Designing a nanobody against a Streptomyces helicase

The surface this nanobody covers belongs to a DEAD/DEAH box helicase family protein from Streptomyces. It consists mostly of loops, where prolines, glycines and hydrophobic side chains lie among charged residues.

The target sequence, possibly a single domain, is: MAVKLRDHQIEAVDAIVRGFDIPPGGIPFNGLRGQVHAACGTGKTIIAAASAKRLVPKGRILVLVPTLDLLAQTVKAWHDAGHKGPAVAVCSLQDDPELWNLKVRSTTNPVQLALWHGTGPVTIYATYASLPVLAEAFEGAYGQKLDPVDLACVDEAHRTSGSMGKAWADIHDQTVIPAYRRLYLTATPR

The starting nanobody is: QVQLVESGGGLVQAGGSLRLSCGASGTSIRFDIMGWYRQASGKQRELVASIFGRYSTYYADSVKGRFTISRDNAKNTVYLQMNSLKPEDTAVYYCKAVNFKRRGNDEYWGQGTQVTVSS

Structure prediction before any mutation:
Amino acid sequence: MAVKLRDHQIEAVDAIVRGFDIPPGGIPFNGLRGQVHAACGTGKTIIAAASAKRLVPKGRILVLVPTLDLLAQTVKAWHDAGHKGPAVAVCSLQDDPELWNLKVRSTTNPVQLALWHGTGPVTIYATYASLPVLAEAFEGAYGQKLDPVDLACVDEAHRTSGSMGKAWADIHDQTVIPAYRRLYLTATPR
Amino acid sequence: QVQLVESGGGLVQAGGSLRLSCGASGTSIRFDIMGWYRQASGKQRELVASIFGRYSTYYADSVKGRFTISRDNAKNTVYLQMNSLKPEDTAVYYCKAVNFKRRGNDEYWGQGTQVTVSS
């Protein structure tokens, strides 16, 4: 099944893809970063999934969401938008009908995550609460680690900034969550 | 010590092809980023192409469609296939490799290999 984009969504995807052009000085140490500010109900998740297909037609994607409820919805939405390759959920969900129907395994074990998906193409869906699991998997242990991702999408990114977001500050830290590109999605109007 | 050694440069006529290679010694760790830069006489060094991990590539607009970067993950080797060469491609080509580290990146440069494209 293919998701059809509306005109404003197509424009947003085009702008996002252009926003990840390499600057004249090359790729910065912390990777490329971009933001999307969208009103609620404008299809922010679909815009992110479509942008990810264009930026990373084959590769490694991390999708971070704040809650378990949003994770299940996001897995479904990204699958419907064409992300049908290998996928894994890093979360405490058990017996979730959406994950079961989409045959997406879940884990909270960083060694297992690295063994399953250390180097190959994958979409990794994770909650913010799973950041310690991700950090440990990227750090590596027992000769196994996650390679950096080609794109990290941070949904509801306004929850990760300021003093209230200090617990989730590691999302932004290249030495903890290494990503060549970061796309931040917020629901706040600008 | 990590050493990067470029090879494959030389003199070629416009429209010709060259394949640059850059091999790494002194490490078995797979680099996170590998890439090619070039510096023409009297100009700043500029990015030509990069490969990030295994799947993401980037090309300068001036070389898109003509140059292809690839890597052999087993050998820590990066390649630059250069087709349809033009005199403006004349430069010293440098290999760069990067590892992400907790306290900043380790960056390594090769010594460079001359590419000269005659009209």

All structures and binding effects here are computed estimates that only experiments could confirm. Numbering runs sequentially along each chain and follows no antibody scheme. Mutations are always in the nanobody, whose binding loops are CDR1, CDR2 and CDR3. Each mutant is made from the running best and compared with it.

Problem: In CDR3, Arg102 grazes target Thr175 and Asn105 rests on target Phe29. What do R102K and N105D do?

Solution: Predicted affinity is about the same, and the starting design remains the running best. Lys102 settles against Thr175, Asp105 stays on Phe29, and binder Arg54 gains a salt bridge to target Asp147. These added contacts bring no clear benefit.

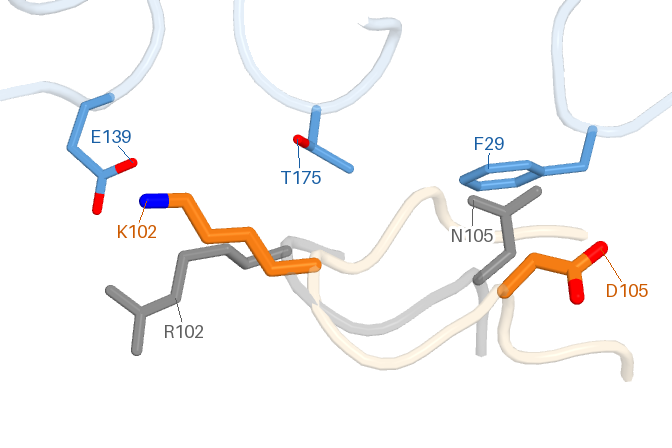
R102K and N105D are shown with target Phe29, Glu139 and Thr175, with old side chains gray, new ones orange and target residues blue. In every panel, a dashed line is a polar contact in that particular model; only those that persist from model to model count as bonds in the text.

Problem: The backbone of Asp32 in CDR1 hydrogen-bonds to target Tyr180, while Phe52 in CDR2 lies against target Ile22, Ile27 and Tyr180. How does a mutant with D32Y and F52Y fare?

Solution: The modelled interface improves, making this the running best. Tyr52 keeps the ring's contacts, adds target Gly26 and hydrogen-bonds to the Ile27 backbone, while Tyr32 has no steady partner. The pose shifts: binder Arg30 and Phe31 reach target Lys145, and binder Tyr55 loses its bond to the backbone of target Thr119. The new hydroxyl at 52 plausibly helps, but the two mutations cannot be separated.

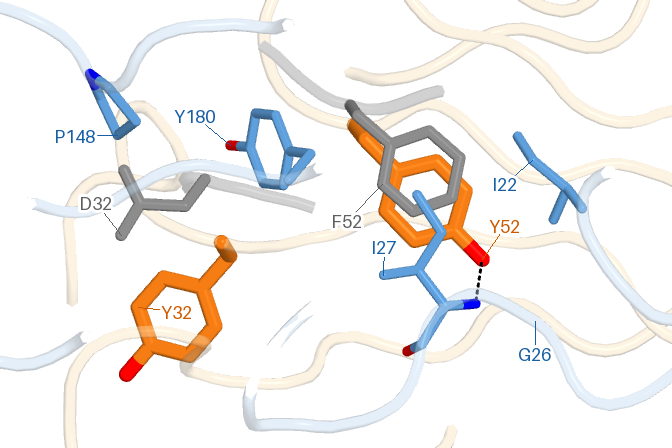
F52Y and D32Y are shown with target Ile22, Gly26, Ile27 and Tyr180.

Problem: Ser56 in CDR2 hydrogen-bonds to target Asp150 and Arg181, and Phe100 in CDR3 touches target Gln174, Ala179 and Tyr180. What follows from S56R and F100M?

Solution: The mutant is far inferior by the score and cannot be placed reliably on the target. A long, positive arginine may fit poorly beside Arg181, though the methionine could also contribute.

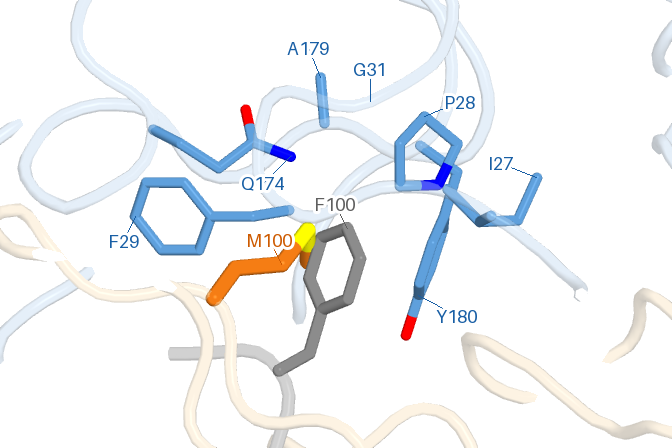
F100M is shown with target Phe29, Gln174, Ala179 and Tyr180.

Problem: Arg30 in CDR1 forms a salt bridge with target Asp147 and bonds to the backbone of target Lys145, while Arg103 in CDR3 brushes target Phe29. What happens with R30S and R103G?

Solution: This mutant is predicted to bind more weakly. Neither new residue holds a steady contact, and binder Lys101 loses a hydrogen bond. The lost salt bridge is a likely cause, since serine lacks arginine's reach and charge.

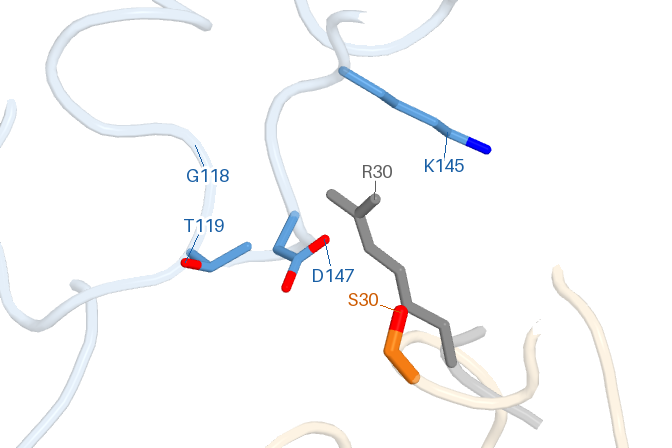
R30S is shown with target Thr119, Lys145 and Asp147.

Problem: The backbone of Gly53 in CDR2 bonds to target Tyr180. Lys101 in CDR3 bonds to the backbone of target Phe138, touches target Pro178 and sits near the like charge of target Lys145. What is the effect of G53L and K101F?

Solution: Predicted affinity is much lower, and no dependable pose emerges. Leucine may crowd the close backbone approach that glycine allows, and phenylalanine cannot supply lysine's hydrogen bond.

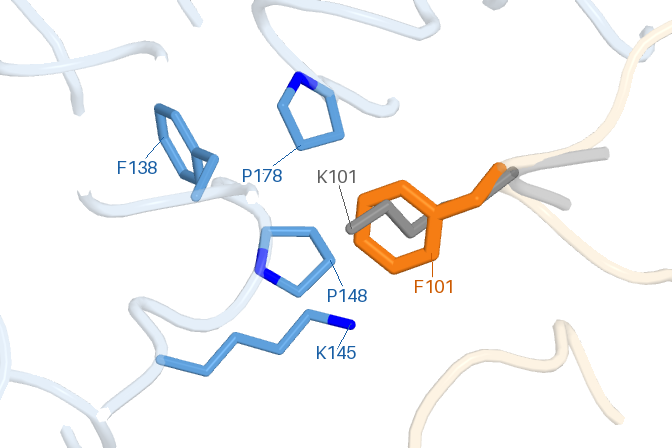
K101F is shown with target Phe138, Lys145 and Pro178.

Problem: Binder Arg30 holds target Asp147 and Lys145, whereas Arg54 in CDR2 only skims target Thr119. How do the aromatic replacements R30F and R54Y perform?

Solution: They are predicted to impair binding severely, leaving the nanobody's position uncertain. Removing the Arg30 salt bridge again seems costly, although position 54 may share the blame.

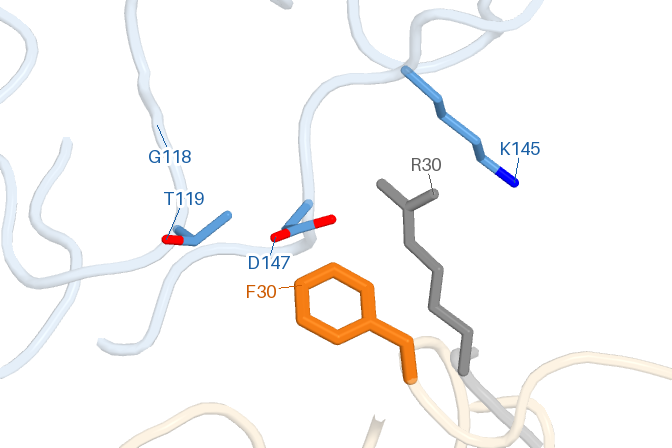
R30F is shown with target Gly118, Thr119, Lys145 and Asp147.

Problem: Tyr55 in CDR2 lies across target Lys58, Gly59, Arg60, Gly120, Pro121 and Asp150, and its neighbour Ser56 bonds to target Asp150 and Arg181. What do Y55L and S56Y bring?

Solution: The modelled interface deteriorates sharply. The nanobody adopts a different pose, with both new residues against target Ile27 and Tyr180, and Tyr56 bonding to target Gln174 and Ala179. These contacts apparently cannot replace the original fit of a broad ring beside a small polar residue.

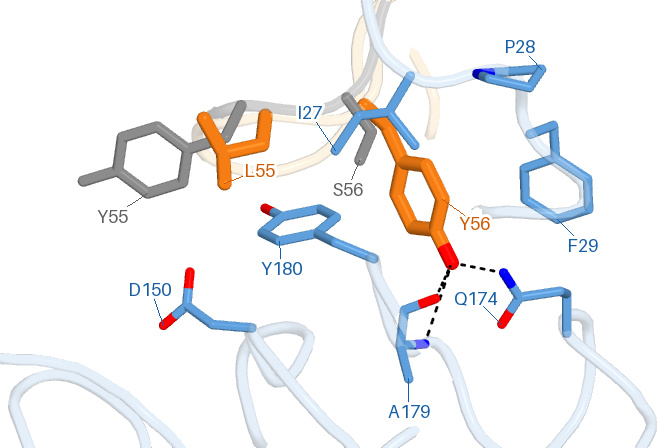
S56Y and Y55L are shown on superimposed designs with target Ile27, Asp150, Gln174 and Tyr180.

Problem: Binder Gly53 bonds through its backbone to target Tyr180, and Tyr58 in CDR2 leans on target Ile22 and Pro24. Where do G53M and Y58L lead?

Solution: The mutant is predicted to bind far more weakly, with no trustworthy placement. As with G53L, there may be too little room for a side chain at 53, though neither mutation is tested alone.

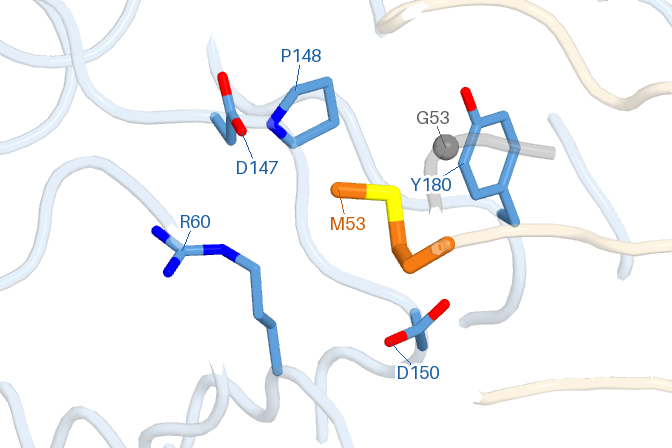
G53M is shown with target Pro148, Asp150 and Tyr180.

Problem: Binder Tyr58 touches target Ile22 and Pro24, and binder Phe100 touches target Gln174, Ala179 and Tyr180. What comes of Y58F and F100A?

Solution: Predicted affinity is higher, and both mutations join the running best. Phe58 adds target Pro23, a nonpolar partner suited to a plain ring. Ala100 still touches Tyr180 and bonds through its backbone to Gln174. Binder Lys101 gains a salt bridge to target Glu139 and a bond to the backbone of target Thr175, perhaps because its smaller neighbour lets CDR3 resettle.

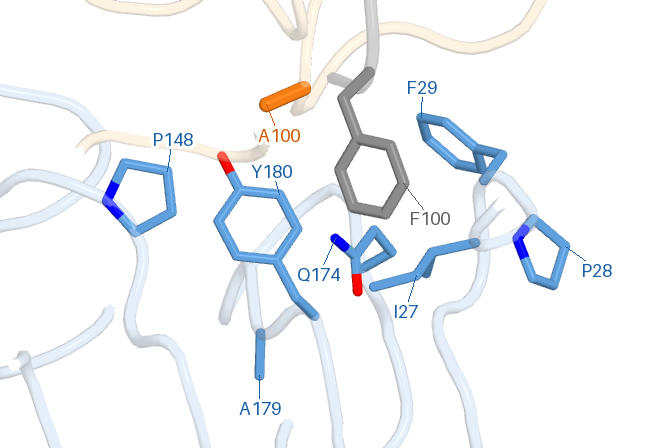
F100A is shown with target Phe29, Gln174, Ala179 and Tyr180.

Problem: Binder Tyr52 touches target Ile27 and Tyr180 and bonds to the Ile27 backbone, while binder Ser56 links target Asp150 and Arg181. What do Y52W and S56D change?

Solution: By the score this mutant is greatly inferior, and its pose is unresolved. Tryptophan may be too bulky, and an aspartate could be repelled by Asp150.

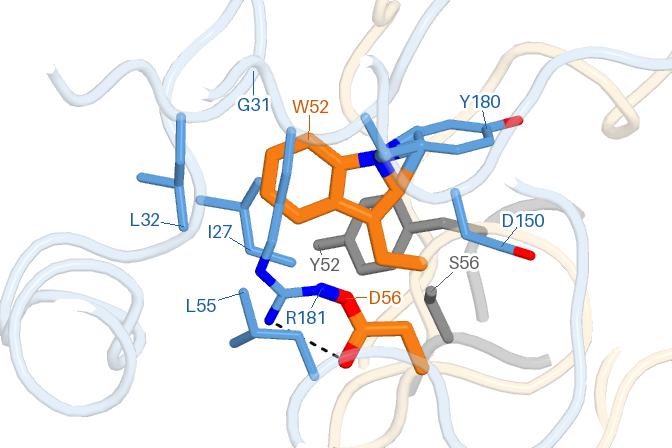
Y52W and S56D are shown with target Ile27, Asp150, Tyr180 and Arg181.

Problem: Binder Tyr52 sits against target Ile27 and Tyr180, and binder Tyr55 covers the patch around target Lys58, Arg60 and Pro121. How does the design respond to Y52I and Y55K?

Solution: Much weaker binding is predicted. In a different pose, Ile52 meets target Leu115 and Gln144, and Lys55 has no lasting contact. Isoleucine lacks the hydroxyl, and lysine probably suits an already positive patch poorly.

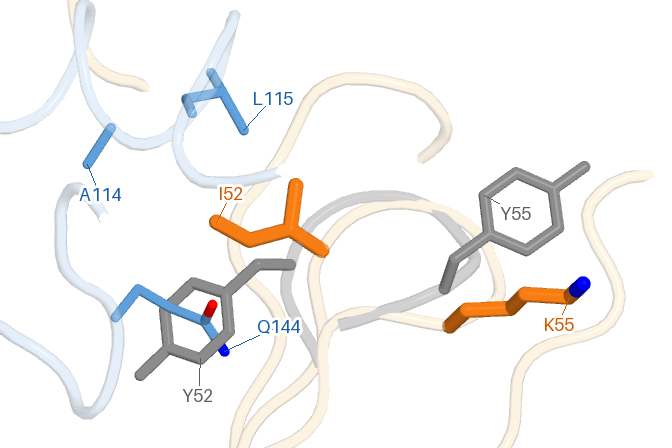
Y52I and Y55K are shown on superimposed designs with target Ala114, Leu115 and Gln144.

Problem: The same two tyrosines hold target Ile27 and Tyr180 and the patch around target Arg60. What if both become aliphatic, through Y52V and Y55L?

Solution: Predicted affinity is far lower, and no convincing complex forms in the model. Hydrophobicity alone seems insufficient at one or both sites, where tyrosine offers a flat face and a polar tip.

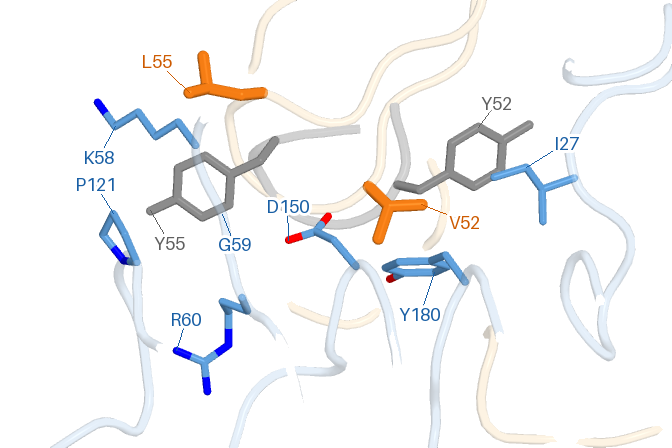
Y55L and Y52V are shown on superimposed designs with target Ile27, Arg60, Pro121 and Tyr180.

Problem: Phe31 in CDR1 rests on target Lys145 and Asp147, and binder Tyr55 lies by target Lys58, Arg60 and Asp150. What results from F31G and Y55D?

Solution: The modelled interface deteriorates greatly. Asp55 bonds to the backbones of target Lys58 and Gly59 but covers much less of the patch. Gly31 hardly reaches the target, and binder Gly53 loses its bond to target Tyr180. The new hydrogen bonds apparently cannot repay the lost aromatic packing.

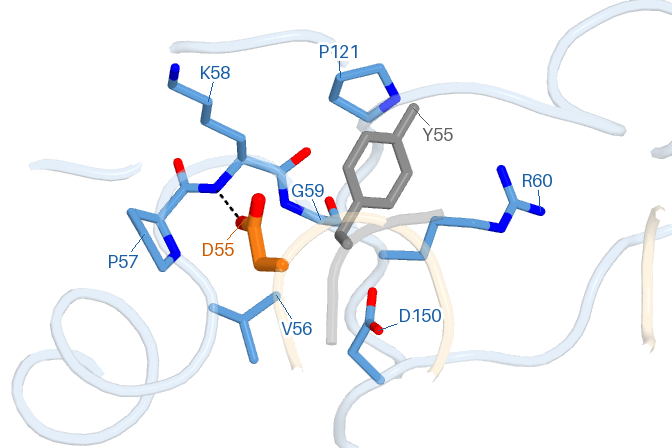
Y55D is shown with target Lys58, Gly59, Arg60 and Pro121.

Problem: Binder Ala100 touches target Tyr180 and bonds to target Gln174, while binder Arg103 now lies on target Phe29 and bonds to target Asn30. What do A100Y and R103K do?

Solution: The mutant is predicted to bind more tightly and becomes the running best. Tyr100 lies against target Pro148 and Pro178, a different site from that of the earlier phenylalanine, and Lys103 has no steady partner. Aromatic rings pack well on proline, which may explain the gain, though neither mutation is isolated.

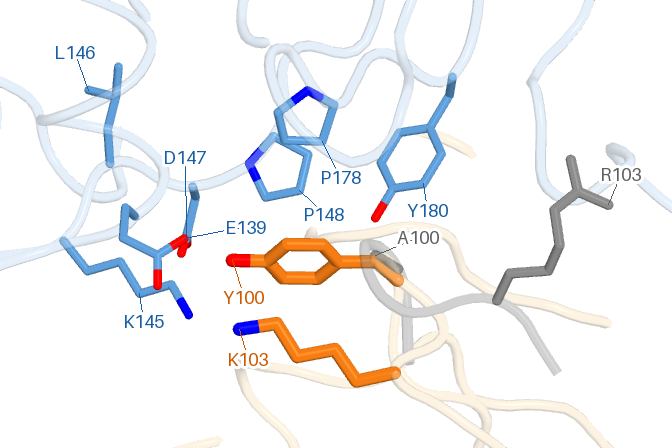
A100Y and R103K are shown with target Pro148, Pro178 and Tyr180.

Problem: Asn99 in CDR3 grazes target Phe29, and binder Tyr100 contacts target Pro148 and Pro178. How do N99D and Y100F compare?

Solution: They are predicted to impair binding greatly. Phe100 keeps Pro178 but trades Pro148 for target Gln174, Ala179 and Tyr180. Asp99 finds no stable partner, and binder Lys101 loses its bonds to target Glu139 and Thr175. Either the missing hydroxyl or the added charge may disturb CDR3.

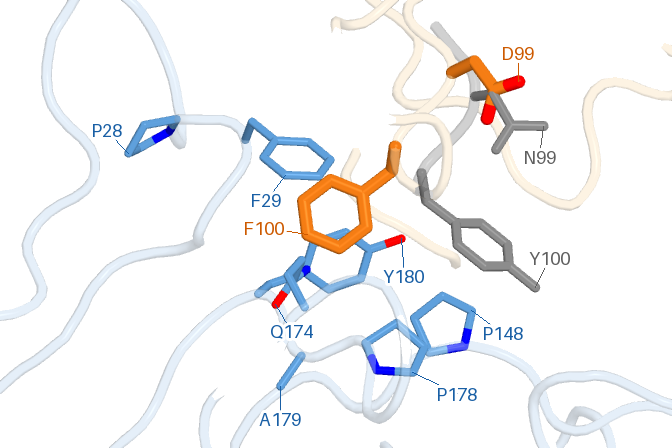
Y100F and N99D are shown with target Phe29, Pro148, Pro178 and Tyr180.

Problem: Binder Tyr52 holds target Ile27 and Tyr180, and binder Phe58 spans target Ile22, Pro23, Pro24 and Gly26. What happens with Y52R and F58N?

Solution: The mutant is far inferior by the score, with no reliable binding arrangement. Charged and polar side chains are probably poor substitutes for rings on this largely nonpolar loop.

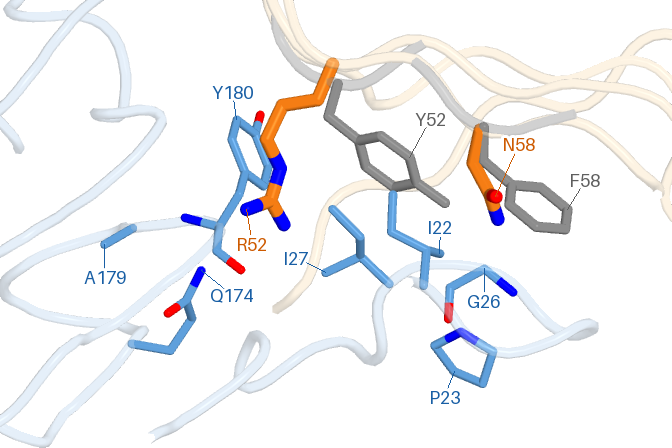
Y52R and F58N are shown on superimposed designs with target Ile22, Pro23, Ile27 and Tyr180.

Problem: Binder Tyr55 covers target Lys58 to Arg60, Gly120 and Pro121, while binder Tyr100 meets target Pro148 and Pro178. What follows from Y55S and Y100F?

Solution: Predicted affinity is much lower, and the pose is too uncertain to read contacts from. Serine is probably too small for the patch, and losing the hydroxyl at 100 may add to the cost.

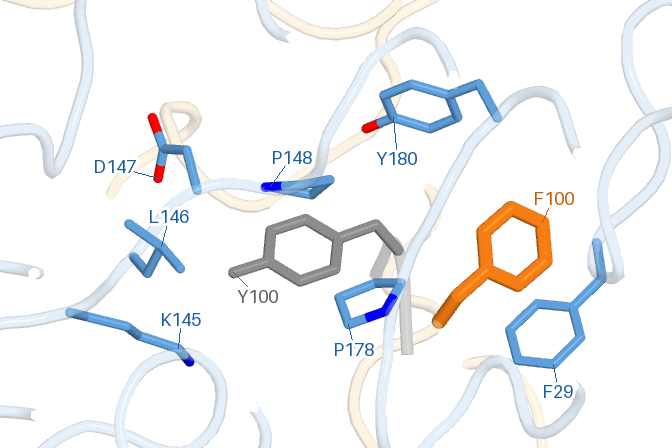
Y100F is shown on superimposed designs with target Pro148, Pro178 and Tyr180.

The best design overall carries D32Y, F52Y, Y58F, F100Y (by way of alanine) and R103K. It is far superior to the start by the score, and its interface is predicted with confidence.

Its sequence is: QVQLVESGGGLVQAGGSLRLSCGASGTSIRFYIMGWYRQASGKQRELVASIYGRYSTFYADSVKGRFTISRDNAKNTVYLQMNSLKPEDTAVYYCKAVNYKRKGNDEYWGQGTQVTVSS

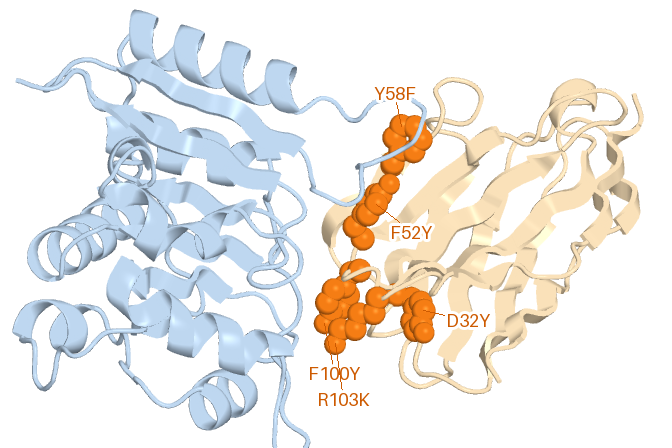
The whole final complex shows the target in pale blue and the nanobody in pale orange, with side chains that differ from the start as orange spheres.

What, then, does this target want? Because the mutations come in pairs, preferences at single positions are inferences. The predictions favor aromatic rings laid on the target's loops: Tyr52 on target Ile27 and Tyr180, with a hydroxyl for the Ile27 backbone, Tyr55 across the patch around target Arg60, Phe58 along target Ile22 to Pro24, and Tyr100 against target Pro148 and Pro178. Among these rings they favor small residues, with Gly53 bonding to target Tyr180 and Ser56 linking target Asp150 and Arg181. Long positive side chains complete the interface, Arg30 pairing with target Asp147 and Lys101 with target Glu139.

The predictions argue against bulk at binder position 53, bulk or charge at 56, nonaromatic residues at 52, 55 and 58, tryptophan at 52, and giving up the positive charge at 30 or 101.